Side-chain changes in a minibinder against UPF0251 protein A2Z46_03140

The target was the bacterial UPF0251 protein A2Z46_03140, or possibly one domain of it: MPRHKKQRLCGCRFKGKAFKPTGIPMSRVDYVTLFHDELEALKLCDLDDLTQEEAGKRMGVSRGTVQRILSSGRKKVASALSEGKAVVFE

The starting binder had 89 residues: SALSLAALRFRKAVREFVAAIGYYYEKLLKEEDEELALARRIGARAVRRRKFGHLSPEQQKEANEIFRRLAKKHGFKFSFELVDPEEDQ

Predicted starting complex, target first:
């Protein structure tokens, strides 16, 4: 079973897409790969302002697992925004 | 509290970035559904893969402007656009 169950639109529909700096082709840009669960955790915690415990209930994982996933996703987004990397969704 | 303020600004930048992704995801989903319905009416083979990731020049300008404003607002020197990696090579 895929990890991204019940996720409505955000994660599944971005698969195979990328968010990249303008003016640089994908062949020349560094990238980070943002996994489905990382995007989901970012949305639930950083956009929807859920606690990590509440996000864990939505995602079907423990709060500690959310913390790990969220930490990884935040680092990737921060790297992309500050260093000019593409965000590739998978 | 300069560190506290910087942390808050970073959280806001991530939040707005995710919201902007969600906005374009919803636009692409709606356009994909409309294109799929049209393809079924006129023969599915006429629909190209590029249509699914493709924004009109005007829509691409709007997207680029939003992300440019987001980058400027939060002090990031890059703006971002949504692409299909196979088409942007």
């Amino acid at each position: 079973m895929p990890r991204h169950k019940k996720q409505r639109l955000c994660g599944c529909r971005f698969k195979g897409k990328a968010f990249k700096p303008t003016g640089i082709p994908m062949s020349r840009v560094d990238y980070v790969t943002l996994f489905h669960d990382e995007l989901e955790a970012l949305k639930l915690c950083d956009l929807d302002d859920l606690t990590q415990e509440e996000a864990g209930k939505r995602m079907g994982v423990s709060r500690g697992t959310v913390q790990r996933i969220l930490s990884s996703g935040r680092k990737k987004v921060a790297s992309a925004l500050s260093e000019g990397k593409a965000v590739v969704f998978e | 509290s300069a560190l506290s303020l910087a942390a808050l600004r970073f959280r806001k930048a991530v939040r707005e970035f995710v919201a902007a992704i969600g906005y374009y995801y919803e636009k692409l989903l709606k356009e994909e559904d409309e294109e799929l319905a049209l393809a079924r009416r006129i023969g599915a083979r006429a629909v190209r893969r590029r249509k699914f990731g493709h924004l009109s020049p005007e829509q691409q300008k709007e997207a680029n402007e939003i992300f440019r404003r987001l980058a400027k607002k939060h002090g990031f020197k890059f703006s971002f656009e949504l692409v299909d990696p196979e088409e942007d090579q």

At the site, the binder's first helix lay against target L42, V77, A78 and L81. Its strand, residues 80 to 83, formed backbone hydrogen bonds with target A18 and K20, and several of its hydrophobic side chains gathered around target F19. All structures and outcomes here were computed, not measured.

The first variant carried L29->F, in a binder loop where leucine touched target R13. The modelled interaction was essentially unchanged, so the start remained the running best. The pose shifted, the phenylalanine met target H36, and binder E32 lost its salt bridge to target R13. Gains and losses may have cancelled.

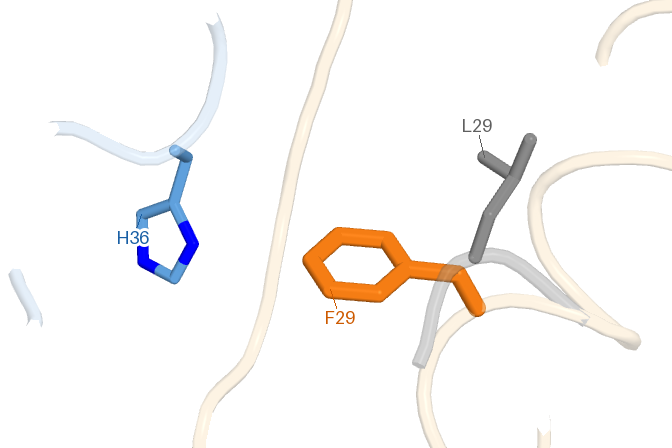
L29->F near target H36, with the old binder laid onto the new pose, the old side chain gray, the new one orange and the target residue blue. The close-ups each come from a single predicted structure, whose polar contacts are dashed; some don't hold up in repeat predictions, and the text doesn't count them.

Next, Y24->F was paired with L82->Y. Binder Y24, in the first helix, had no steady partner, while strand residue L82 touched target F19. The pair came out far ahead in the prediction and became the running best. Binder F24 still lacked a steady contact, but Y82 reached target K17 as well as F19. The broader ring may cover that surface better, though neither mutation was tested alone.

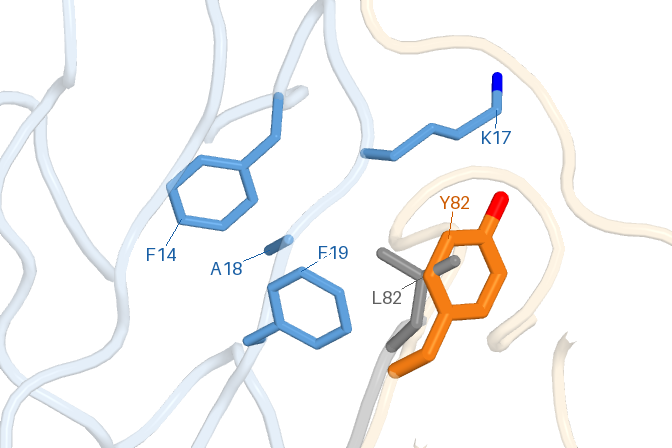
L82->Y beside target F14, K17, A18 and F19.

Two loop mutations followed, F78->Y and E86->I. Binder F78 had rested on target P21, E83 and G84, and binder E86 had a salt bridge to target R13. The modelled interaction weakened. The tyrosine missed target E83, and the isoleucine found no lasting partner. Either the added hydroxyl or the lost charge could be responsible.

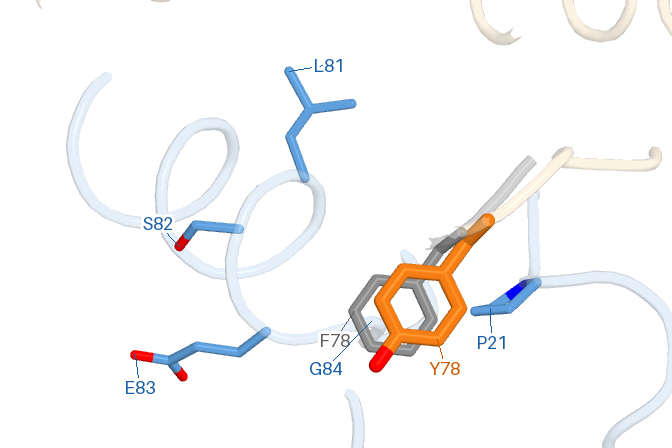
F78->Y with target P21, E83 and G84.

P85->L replaced a loop proline that touched target F14, K17 and M26. This variant fell behind in the prediction. Leucine kept target M26 and gained a backbone hydrogen bond to target G16, but lost the other partners. Proline's rigid ring probably helped seat this stretch.

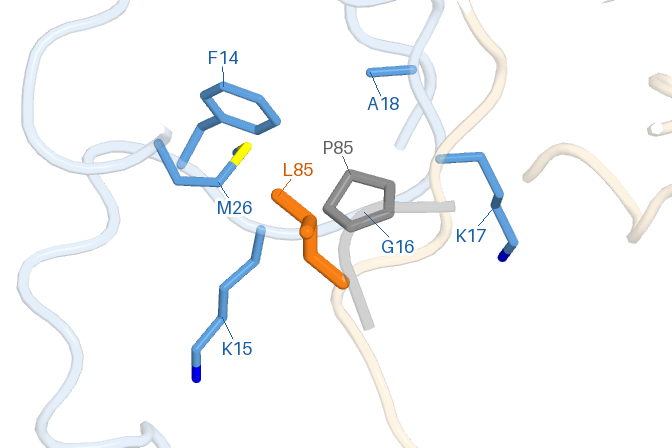
P85->L among target F14, G16, K17 and M26.

F10->Y and V18->F changed the first helix, where binder F10 touched target A78, L81 and S82, and binder V18 touched target L42 and V77. The prediction put the pair far behind. The binder could no longer be placed reliably. Crowding at position 18 or a buried hydroxyl at position 10 is plausible, but the effects cannot be separated.

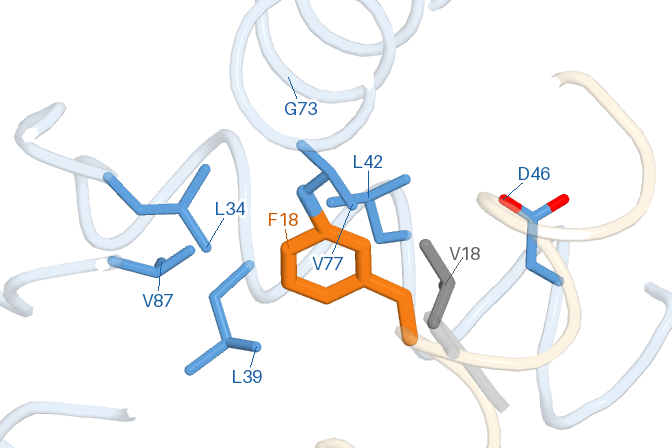
V18->F with target L39, L42, D46 and V77.

In the same helix, E26->I replaced a glutamate lying against target K43. The modelled interaction became much weaker. Isoleucine still touched that lysine, while binder F10 lost target L81. An acidic side chain may suit the positive neighbour better, although the contacts hardly explain so large a drop.

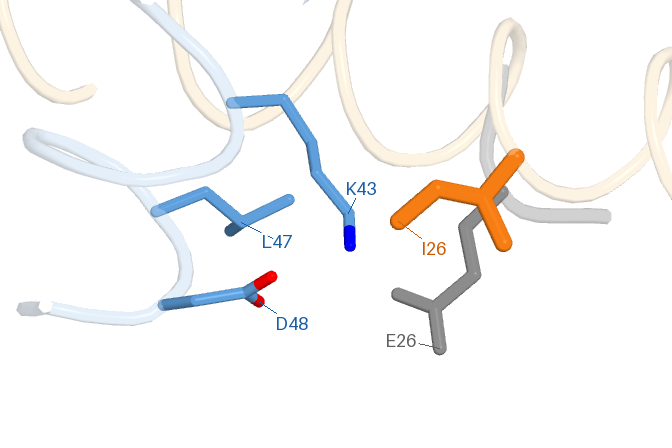
E26->I near target K43, L47 and D48.

F80->T altered a strand residue whose ring contacted target F19, K20, P21 and L81. It came out far behind in the prediction. Threonine retained only target K20. Although it favors strands, it was probably too small to fill the ring's place.

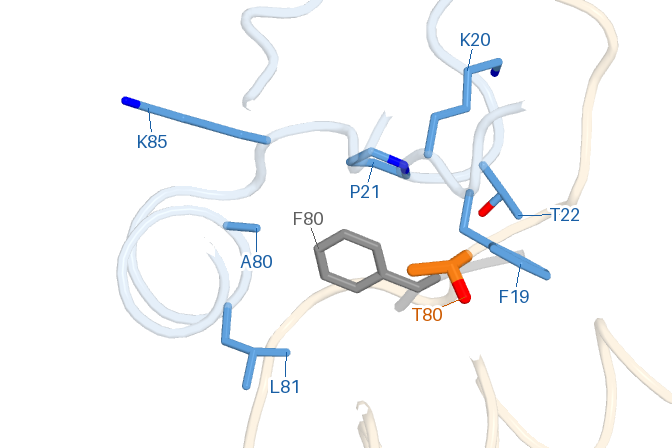
F80->T amid target F19, K20, P21 and L81.

E81->R reversed the charge of a strand residue that touched target T22 and held target K20 through a salt bridge and a backbone hydrogen bond. The modelled interaction grew stronger, and this became the running best. Arginine kept the backbone bond and the threonine contact, but put a positive charge near the lysine. These contacts do not explain the gain, though they suggest the salt bridge was dispensable.

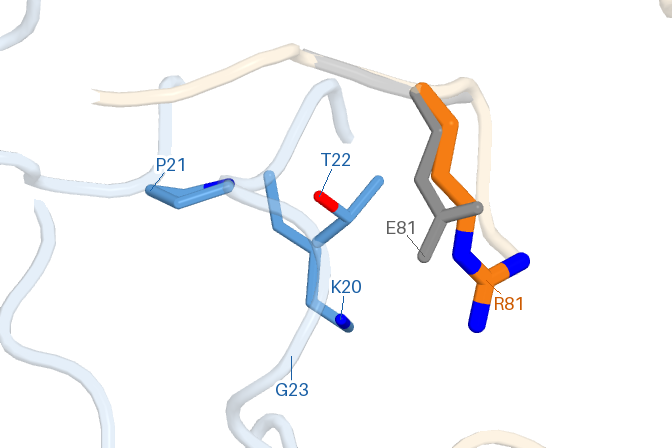
E81->R beside target K20, P21 and T22.

In the third helix, F67->M replaced a ring resting on target F19. The predicted interaction was much weaker. Methionine kept that contact, but binder Y25 and R50 lost their polar bonds to target E40. A flexible chain may brace the interface less well than a flat ring.

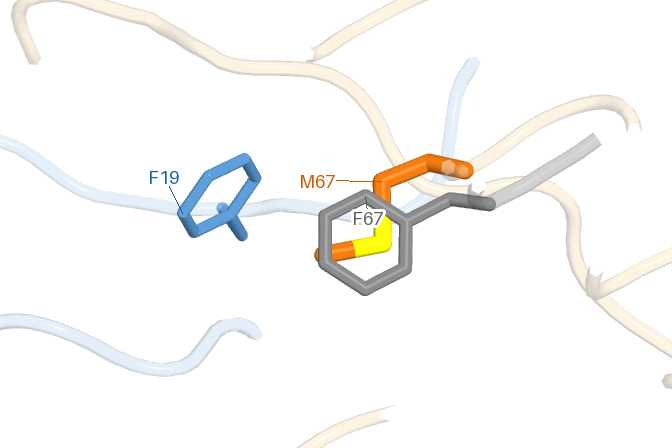
F67->M next to target F19.

F52->Y added a hydroxyl to a loop residue that, in the running best, touched target F19, L39 and F89. The variant landed far behind in the prediction. Tyrosine only grazed target R8, C12 and K17, and the same bonds to target E40 disappeared. The hydrophobic patch may have had no good place for a hydroxyl.

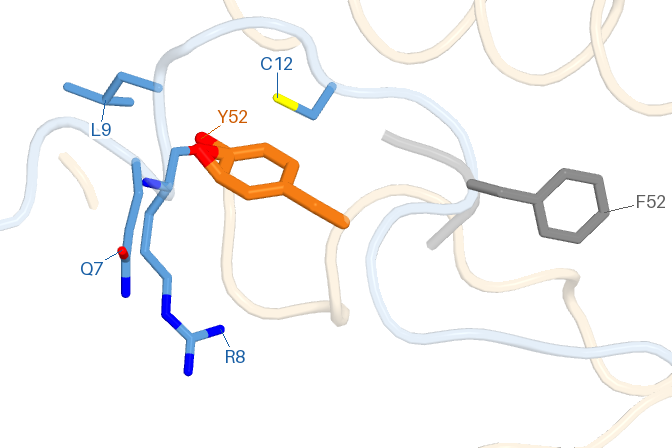
F52->Y with target R8, L9 and C12, the old binder laid onto the new pose.

F52->L put an aliphatic side chain in place of that ring on target F19, L39 and F89. The modelled interaction weakened sharply. Leucine made no persistent contact, suggesting that hydrophobic character alone was insufficient without the ring's reach and shape.

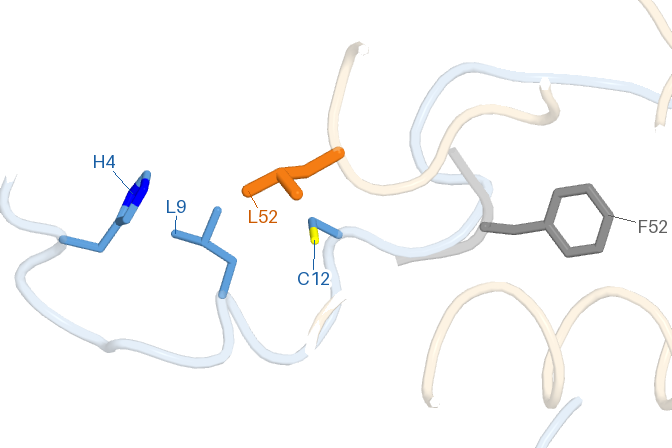
F52->L with target H4, L9 and C12, the old binder overlaid on the new pose.

Nearby, R50->Y changed a loop arginine that had a backbone hydrogen bond to target H36 and a salt bridge to target E40. The prediction placed it far behind. Tyrosine kept the hydrogen bond and leaned on the histidine, but the salt bridge vanished, as did the bond from binder Y25 to target E40. Losing that polar cluster probably mattered.

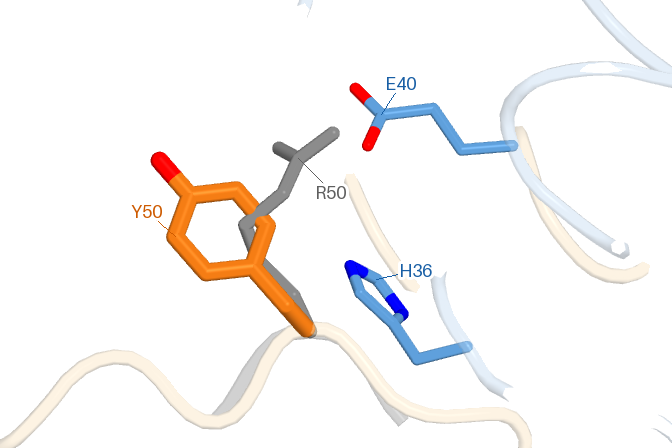
R50->Y beside target H36 and E40.

R50->K preserved the charge of the arginine that bonded to target H36 and E40. The modelled interaction was again much weaker. Lysine held the histidine but formed no salt bridge to the glutamate. Arginine's longer reach and forked hydrogen-bonding group thus seemed to matter beyond charge.

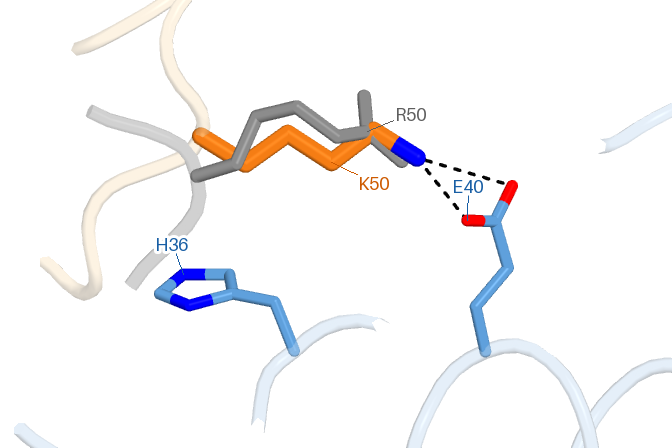
R50->K beside target H36 and E40, with the old binder laid onto the new pose.

F52->V exchanged the ring contacting target F19, L39 and F89 for a short, branched side chain. This came out far behind in the prediction. The pose shifted and valine had no steady partner, presumably because it could not reach across the patch.

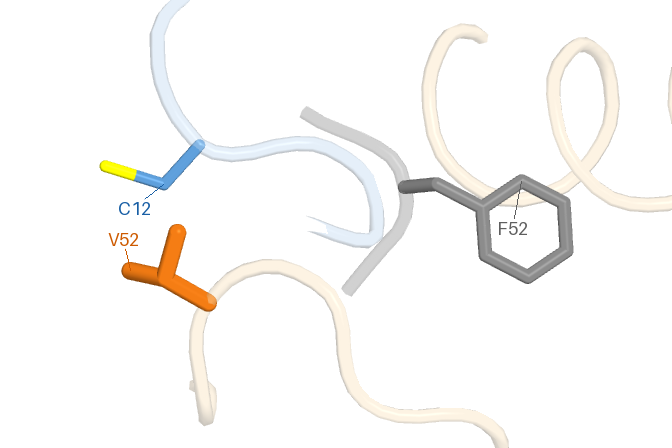
F52->V near target C12, with the old binder superposed on the new pose.

R50->Y was then combined with F52->D, replacing both the arginine at target H36 and E40 and the ring at target F19, L39 and F89. The modelled interaction got weaker. Tyrosine had no stable contact, while aspartate formed a salt bridge with target R13. That alternative pairing may explain why the setback was smaller than with R50->Y alone.

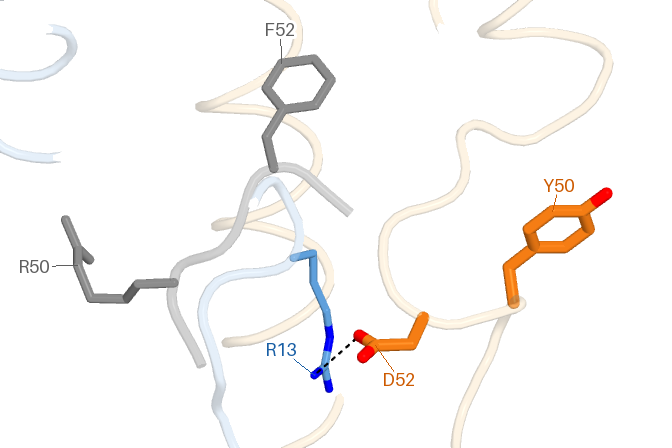
F52->D and R50->Y with target R13, the old binder laid onto the new pose.

F78->Q made a polar residue of the loop phenylalanine on target P21, E83 and G84. In the prediction it trailed by a wide margin. Glutamine kept only the proline contact. Together with the earlier tyrosine variant, this suggests a preference for a nonpolar ring here.

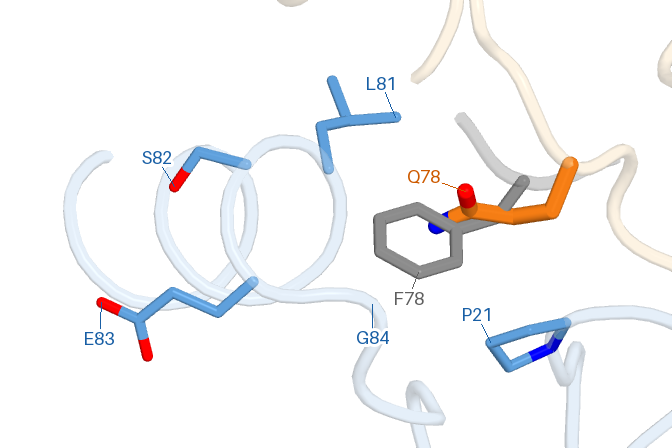
F78->Q near target P21, E83 and G84.

V18->S placed a small polar residue in the first helix, where valine touched target L42 and V77. The variant came out ahead in the prediction and became the running best. Serine contacted target L42 and D46, binder A19 also reached that aspartate, and binder V14 and R15 met target R74, though some hydrophobic contacts were lost. A smaller side chain may let the helix settle toward these polar residues, consistent with the setback for the pair containing V18->F.

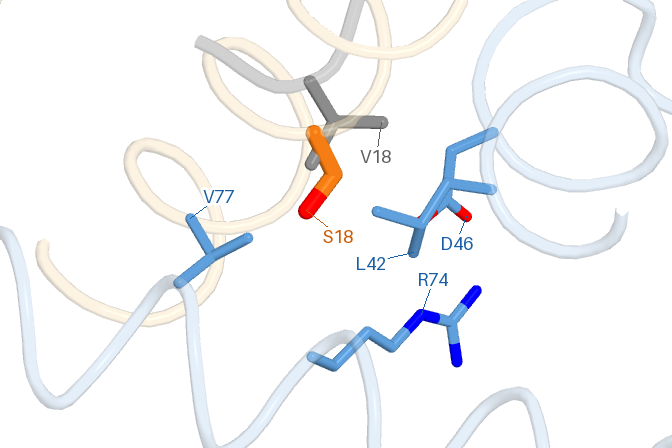
V18->S among target L42, D46, R74 and V77.

F24->K introduced a charge in the first helix, where the ring by now touched target F19. The modelled interaction became far weaker. No dependable arrangement of the complex emerged, so the reason is uncertain, but lysine probably suited the hydrophobic surroundings poorly.

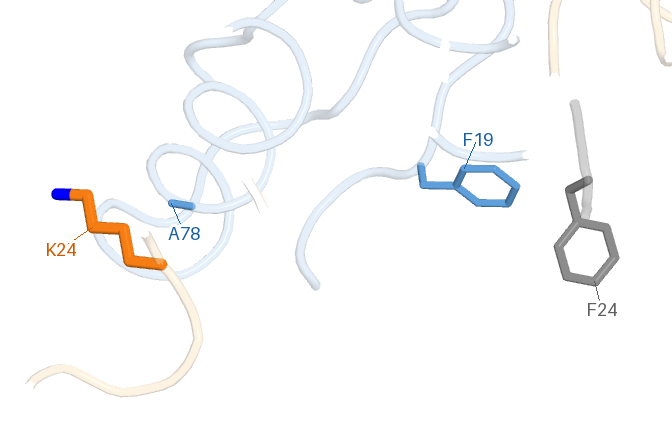
F24->K with target F19 and A78, the variant laid onto the earlier design's pose.

The best design overall carried V18->S, Y24->F, E81->R and L82->Y, and finished far ahead of the start in the prediction, with a confidently modelled interface: SALSLAALRFRKAVREFSAAIGYFYEKLLKEEDEELALARRIGARAVRRRKFGHLSPEQQKEANEIFRRLAKKHGFKFSFRYVDPEEDQ

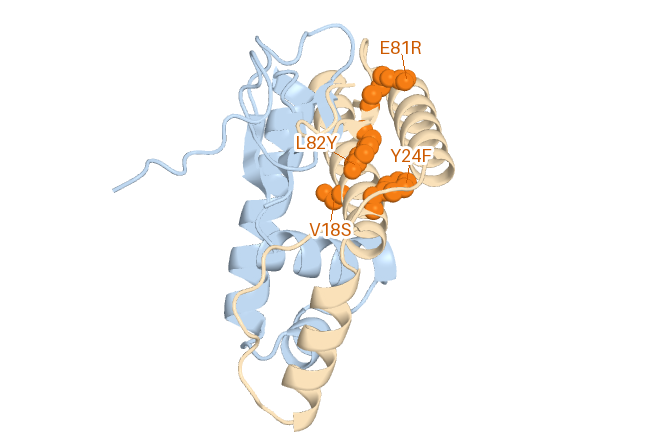
The whole final complex, with the target pale blue, the binder pale orange and side chains that differ from the start as orange spheres.

For this target, the predictions favor aromatic side chains around target F19, P21 and L81. On the binder, that means phenylalanine at 67, 78 and 80, plus F24 and Y82, whose benefit was seen only jointly. They also favor phenylalanine at binder 52, which ended up near target H36 and F89. Binder F10, V14, F17 and I21 supply the helix's hydrophobic face, while positions 81 and 83 pair with the target's backbone.

Around that core, the predictions favor a binder with a small serine at 18, glutamate at 26 facing target K43, proline at 85, and arginine at 81 and 50, although the latter had no steady target contact in the final model. They argue against trading the interface rings for smaller, more flexible or more polar side chains, against lysine at 24, and against assuming that similar residues, such as lysine and arginine, are interchangeable.